An exposed leucine, with two arginines beside it on the same helix, marks the site on this target, a STAS domain-containing protein from Streptomyces. The binder is a three-helix minibinder of 68 residues. Every complex described here is a computed model, and every outcome is a prediction rather than a measurement.

Target sequence: MDDGGDDFSSEDARLPADVAVTVSHETPGTCVIEARGEFDLSTVAPLSDALAEAARTHSRVVLDASGIRFGDSSLLNLLLRVHRTTDLRIAAPGHQLRNLFAITGADTVLVVRDSVRSAEQD

Starting binder: SDEGLLRVVIAAAAGRAGDKEAREFMKRVLQKPLSELTEEEREKIERYGEKYREKYPDEYEELKELLQ

Predicted complex (target, then binder):
């Protein structure tokens, strides 16, 4: 992790990487995080931070994965770790991410839903 | 257990930042049904997975645990 980092130097550093992570909306019990782009070791930290903060403040976290174009083992590790400690729901993953889940068996562990609406419901 | 280990090897072969060739290869193969992978593609997935395990053994063990 030597080139990623806690030293995103911050201010107006060039952010418009190919990833974006935002809080889409929230209710007292649920926080919906939207992620877009390609997530790997060098880009996953903002999502990790957002999921951790959402989990501290809400009992349910919904990841809107509809904009995630690619994820590798760094993303998978993050999602599995959050799942172990939080009611995490993965909404609307694209074809590539669904295949990653299927090939690794993570779809038998993670809670995956077809839409954000359904992930917010039981 | 052998199936569990295979899943971890495949997850590791999904690539890791810093190996652009592996990343692009995995992006292509994850776009198609697993039944359509050729023998060469399966062997390459296994090689990338072993490379990952050797370079990042703690992450490999964590994935193995988390996928159980």

Each design is made from the baseline, the best binder so far, and is compared with it. Residues belong to the binder unless assigned to the target.

The first design is p.Leu30Val + p.Leu34Met. Leu30 rests against target Asn99 and Leu100, with a backbone hydrogen bond to the former, while Leu34 meets target Ile103. The design ranks lower and cannot be placed reliably on the target. The shorter valine may lose reach, though either swap could be responsible.

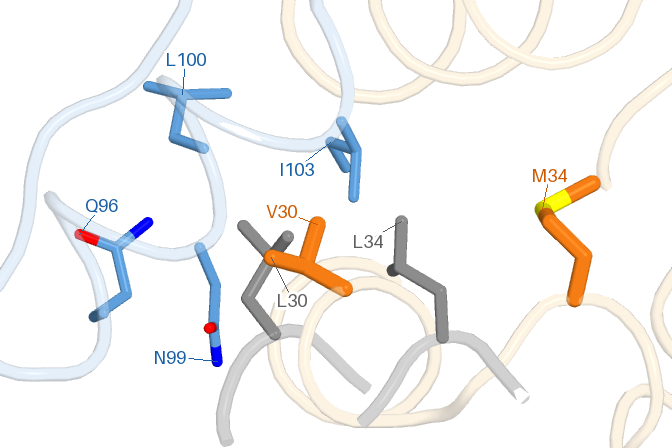
Swaps p.Leu30Val + p.Leu34Met near target Asn99, Leu100 and Ile103, with old side chains gray, new ones orange and target residues blue. Throughout, dashed lines are the polar contacts of just the one model drawn; the description keeps to bonds found in a majority of the models.

In p.Arg7Met + p.Gly15Gln + p.Leu67Trp, Arg7 and Gly15 only graze the target, whereas Leu67, on helix 3, nestles among target Leu80, Thr104 and Ala106. The combination is predicted to be very harmful. No dependable pose emerges; tryptophan may be too bulky for that niche.

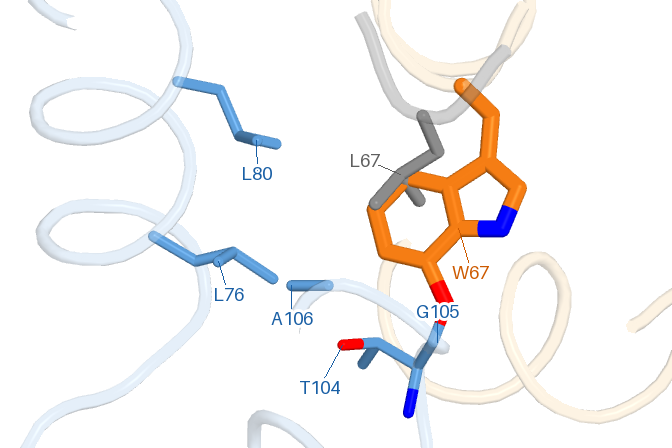
The p.Leu67Trp swap beside target Leu80, Thr104 and Ala106.

Next comes p.Ala17Tyr + p.Glu62Val + p.Glu65Thr. Ala17 has no steady partner, Glu62 forms a salt bridge with target Arg81, and Glu65 brushes target Arg84. This design ranks lower, and its placement is uncertain. Valine cannot keep the bridge, and both valine and threonine may weaken helix 3.

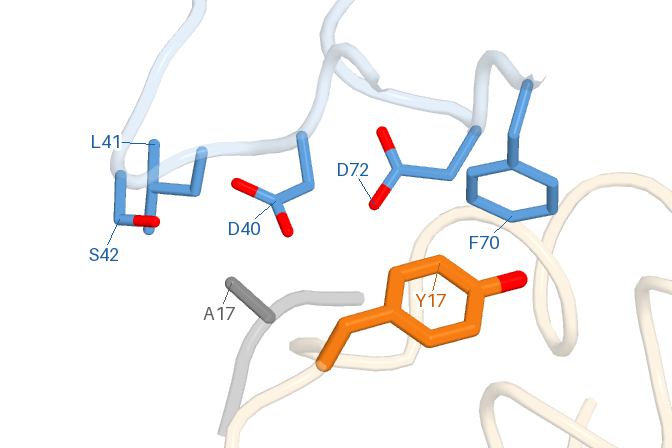
The p.Ala17Tyr swap, laid onto the baseline pose, near target Leu41 and Phe70.

With p.Leu30Phe + p.Glu65Gln, the leucine against target Asn99 and Leu100 changes along with the glutamate near target Arg84. The pair is predicted to be harmless but brings no gain, so the baseline stays. Phe30 keeps the backbone hydrogen bond and lies against target Gln96, Leu100 and Ile103, suggesting room for a ring. Gln65 remains peripheral.

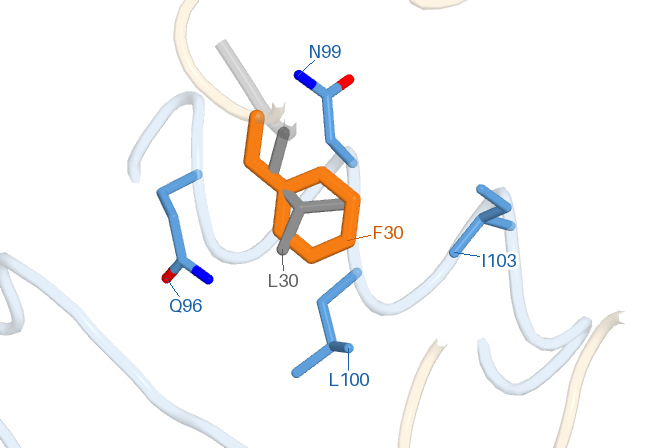
The p.Leu30Phe swap among target Gln96, Asn99, Leu100 and Ile103.

The design p.Ala11Ser + p.Arg23Ile + p.Glu62Trp alters an alanine grazing target Ser73 and two salt-bridging residues: Arg23 pairs with target Glu38 and Asp40, and Glu62 with target Arg81. It ranks far lower, with no trustworthy pose. Losing charge pairing in both places is a plausible cause.

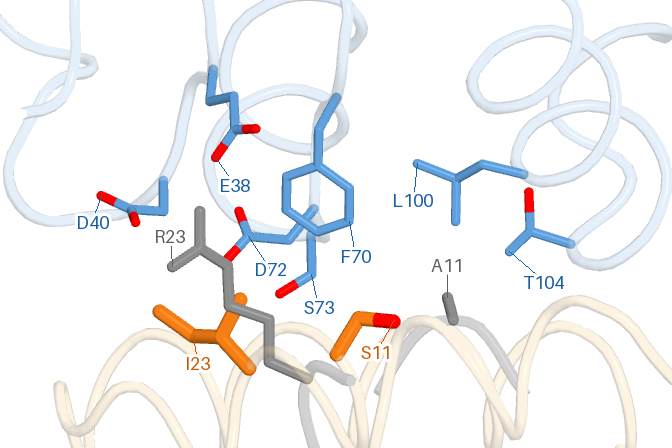
Swaps p.Ala11Ser + p.Arg23Ile near target Glu38, Asp40, Phe70 and Ser73.

In p.Arg23Ser + p.Leu66Gln, the same arginine changes together with a leucine lying on target Leu80 and Arg84. The swaps are predicted to be harmful. The new contacts are unclear, but serine lacks the charge for salt bridges, and polar glutamine probably covers a leucine poorly.

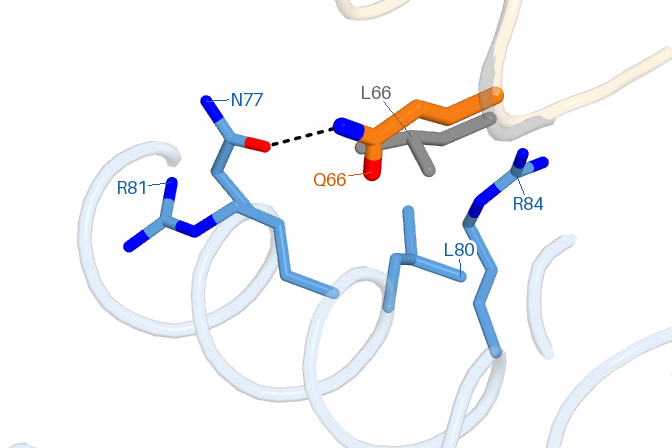
The p.Leu66Gln swap beside target Leu80, Arg81 and Arg84.

The next design is p.Ala12Glu + p.Arg28Lys + p.Leu63Met. Of the old residues, only Leu63 has steady partners, target Leu76 and Asn77. The design ranks higher and becomes the baseline. In a shifted pose, Glu12 hydrogen-bonds to target Ser73, and Met63 reaches that serine while keeping the leucine's partners. Lys28 stays free, and Leu67 leaves target Thr104. The gains around the serine may outweigh having Glu12 near the like-charged target Asp72.

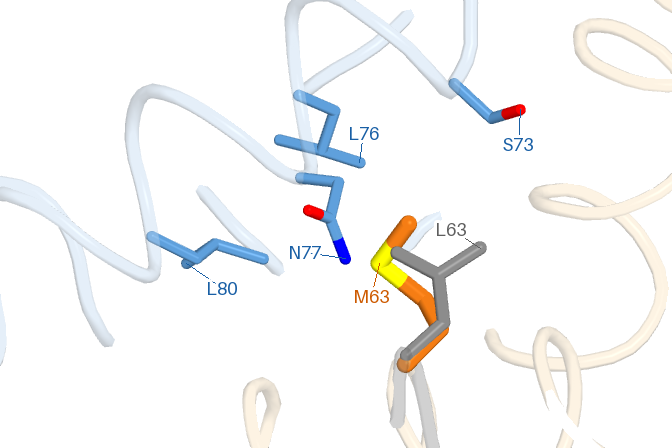
The p.Leu63Met swap against target Ser73, Leu76 and Asn77.

On this baseline comes p.Ala11Glu + p.Pro57Ala. Ala11 skims target Asp72, Ser73 and Leu100, while Pro57 lies in helix 3 without a target partner. The pair is predicted to be very helpful and is carried forward. Neither new residue holds a contact, but Glu12 now meets target Asp72 and also bonds to the backbone of target Ser73, and Glu59 hydrogen-bonds to that serine. Lys27 leaves target Phe70, and Leu30 loses its bond to target Asn99. Removing proline may regularize the helix, although the swaps are not tested separately.

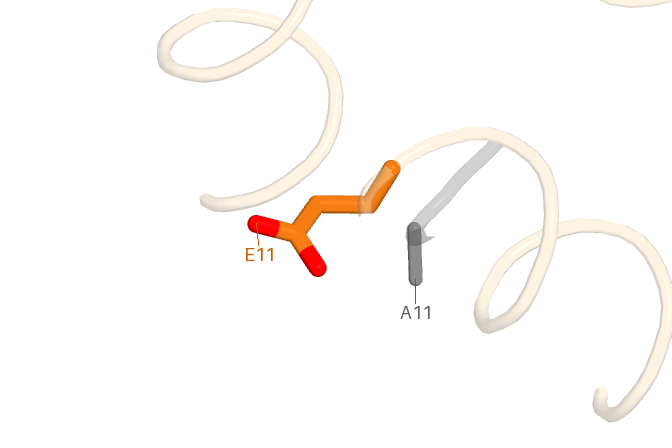
The p.Ala11Glu swap, with the old binder laid onto the new pose and no target residue close enough to draw.

In p.Glu12Asp + p.Glu62Gln + p.Leu67Phe, Glu12 starts out bonded to target Ser73, Glu62 paired with target Arg81, and Leu67 seated on target Leu80 and Ala106. The design ranks lower. Asp12 preserves the hydrogen bonds and Phe67 adds target Thr104 and Gly105, but Gln62 scarcely reaches the arginine and Met63 leaves the serine. Broader packing apparently fails to repay these losses.

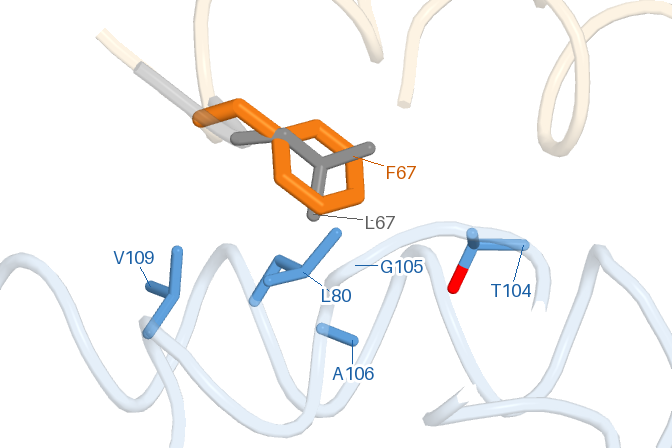
The p.Leu67Phe swap among target Leu80, Thr104, Gly105 and Ala106.

The swaps p.Leu5Tyr + p.Val9Ile + p.Glu59Asp involve Leu5, which lies on target Thr104, and two neighbors of target Ser73: Val9 grazes it and Glu59 hydrogen-bonds to it. The result ranks far lower. Tyr5 and Ile9 keep similar contacts, but Asp59 loses the bond, presumably because it is shorter. Ser1 also loses a backbone hydrogen bond with target Ile103.

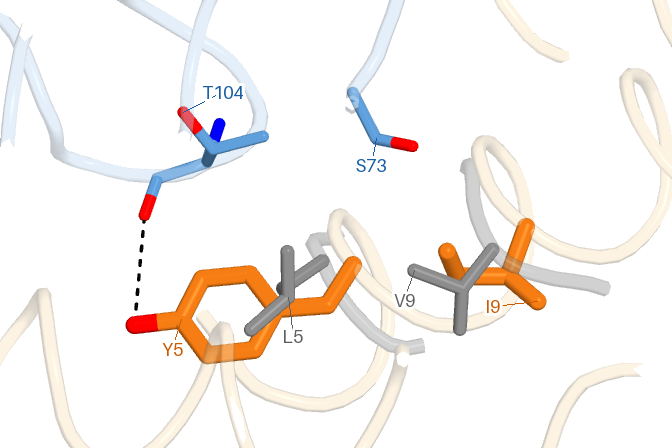
Swaps p.Leu5Tyr + p.Val9Ile near target Ser73 and Thr104.

Along helix 3, p.Glu59Asn + p.Glu62Trp + p.Leu66Ile replaces the glutamates bonded to target Ser73 and Arg81, and the leucine on target Leu80 and Arg84. This is predicted to be very harmful. Asn59 bonds to target Asn77 instead, Trp62 spreads over target Leu80, Arg81 and Arg84, and Ile66 retains only target Arg84. Aromatic bulk seems a poor substitute for the original pairings.

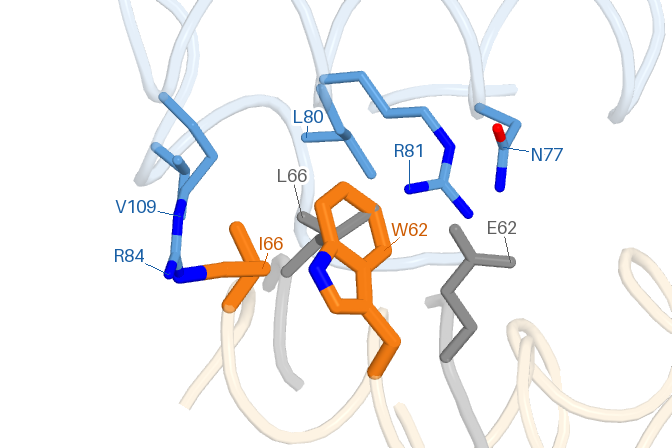
Swaps p.Glu62Trp + p.Leu66Ile facing target Leu80, Arg81 and Arg84.

In p.Ser1Leu + p.Glu12Arg + p.Glu62Trp, the outgoing serine bonds backbone to backbone with target Ile103 and Thr104, and the glutamates hold target Ser73 and Arg81. The design ranks far lower. Leu1 comes away, Arg12 hydrogen-bonds to target Ser74 instead, and Trp62 merely leans on target Arg81. Arg12 forms no salt bridge with target Asp72, and although Arg23 gains one with target Asp40, the lost polar bonds probably matter more.

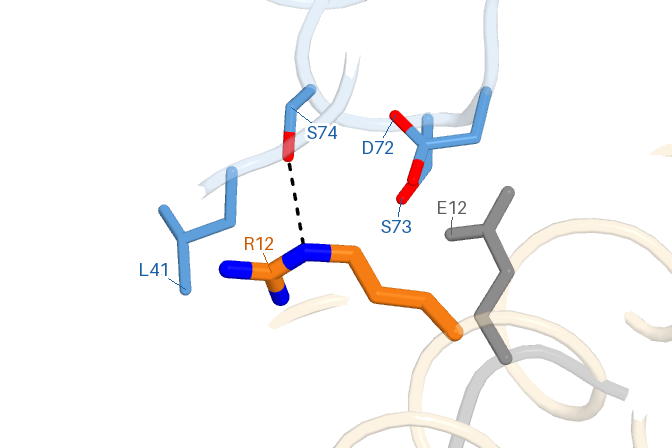
The p.Glu12Arg swap near target Asp72, Ser73 and Ser74.

Then comes p.Val8Ile + p.Glu12Arg + p.Leu67Glu. Val8 touches target Leu100, Glu12 bonds to target Ser73, and Leu67 covers target Leu80 and Ala106. The set is predicted to be very harmful and yields no convincing pose. Pressing a carboxylate onto a nonpolar patch is likely costly, as is removing one from beside the serine.

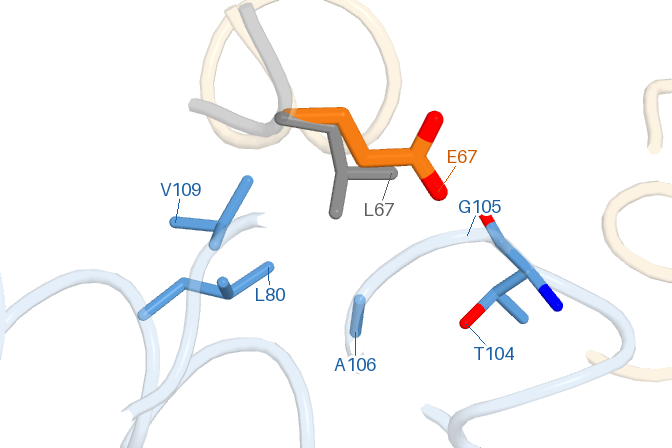
The p.Leu67Glu swap beside target Leu80, Ala106 and Val109.

The design p.Val9Leu + p.Gln31Glu + p.Leu34Pro changes a valine that skims target Ser73 and two residues now without steady partners. It ranks higher and becomes the baseline. Leu9 still only skims the serine, and Glu31 and Pro34 remain free, so the contacts do not explain the gain.

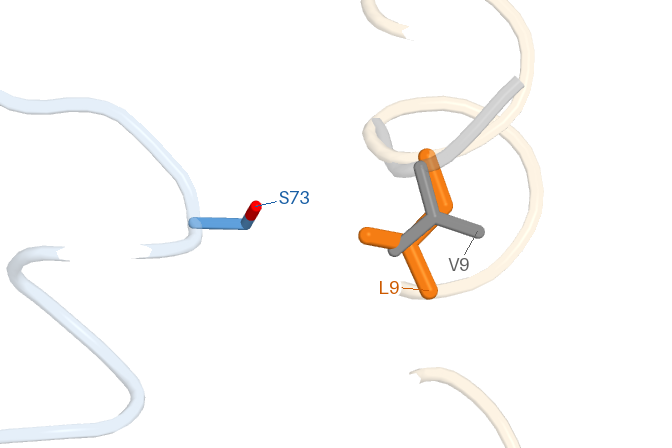
The p.Val9Leu swap near target Ser73.

With p.Glu12Lys + p.Glu59Leu + p.Leu66Arg, both glutamates bonded to target Ser73 change, as does the leucine on target Leu80 and Arg84. The design ranks far lower, and its pose is unresolved. Neither lysine nor leucine has a side-chain hydrogen-bond acceptor, and Arg66 may be repelled by the target's arginines.

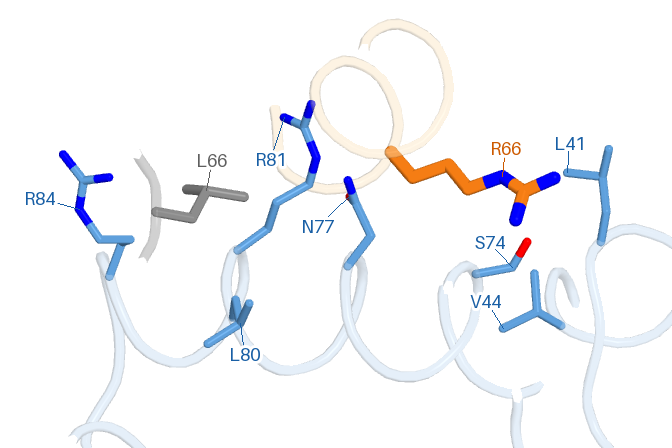
The p.Leu66Arg swap, laid onto the baseline pose, near target Leu80, Arg81 and Arg84.

In p.Leu9Phe + p.Leu67Arg, one leucine grazes target Ser73 and the other sits on target Leu80 and Ala106. The pair is predicted to be harmful. Phe9 settles against the serine, while Arg67 abandons the leucine's partners to touch target Gly105 and hydrogen-bond to the backbone of target Thr104. That bond may not make up for the lost hydrophobic packing, even though Met63 now reaches target Leu80.

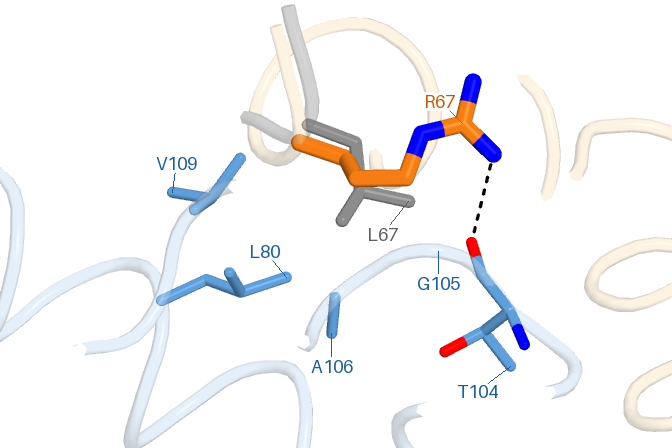
The p.Leu67Arg swap among target Leu80, Thr104, Gly105 and Ala106.

The swaps p.Arg7Ala + p.Leu9Gly + p.Leu67Val shorten an arginine without a steady partner and the same two leucines. The design ranks far lower. Val67 keeps target Leu80 and Ala106 and adds target Gly105, while Ala7 and Gly9 make no lasting contact. The pose shifts, parting Val8 from target Leu100 and breaking the bond from Ser1 to target Thr104. Glycine may loosen helix 1.

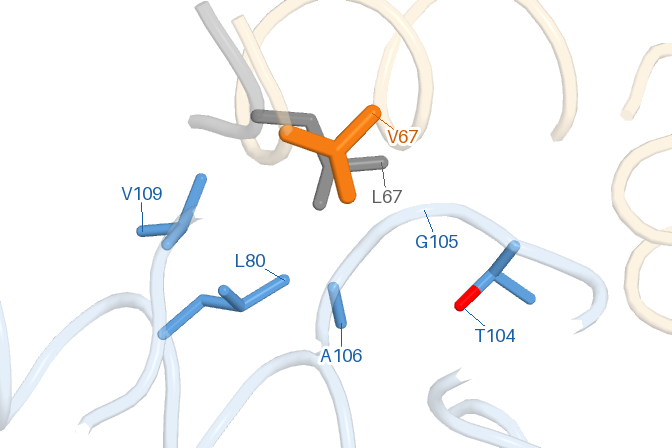
The p.Leu67Val swap beside target Leu80, Gly105 and Ala106.

The best design overall carries p.Val9Leu + p.Ala11Glu + p.Ala12Glu + p.Arg28Lys + p.Gln31Glu + p.Leu34Pro + p.Pro57Ala + p.Leu63Met. It ranks far higher than the start, and its interface is predicted with confidence.

Final binder: SDEGLLRVLIEEAAGRAGDKEAREFMKKVLEKPPSELTEEEREKIERYGEKYREKYADEYEEMKELLQ

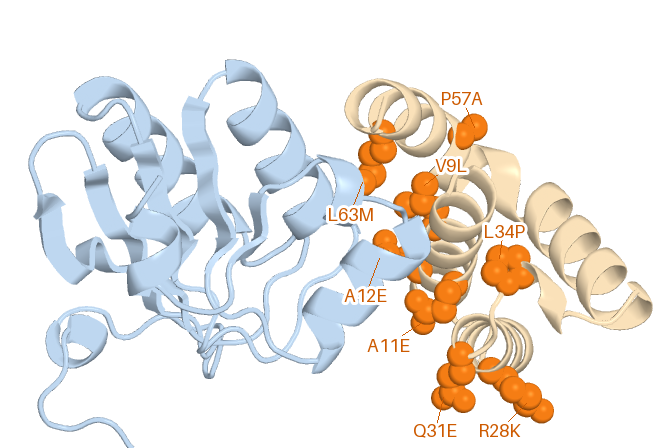
The final complex, with the target pale blue, the binder pale orange and side chains that differ from the start as orange spheres.

The predictions favor a binder that combines acidic hydrogen-bond acceptors with moderate hydrophobic packing. Glutamates at positions 12 and 59 engage target Ser73, and a glutamate at 62 pairs with target Arg81. Met63, Leu66 and Leu67 cover the patch formed by target Leu76, Leu80 and Ala106. Leu5, Val8 and Leu30 meet target Thr104, Leu100 and Ile103, respectively, while the backbone of Ser1 bonds to target Ile103 and Thr104.

Because the swaps come in groups, the rules for single positions remain inferences. The predictions disfavor shortening, neutralizing or reversing the charge of the interface glutamates, putting polar or charged side chains at 66 or 67, and changing the size of Leu67. They also suggest keeping glycine out of position 9 and proline out of position 57, where the helices support the contacting residues.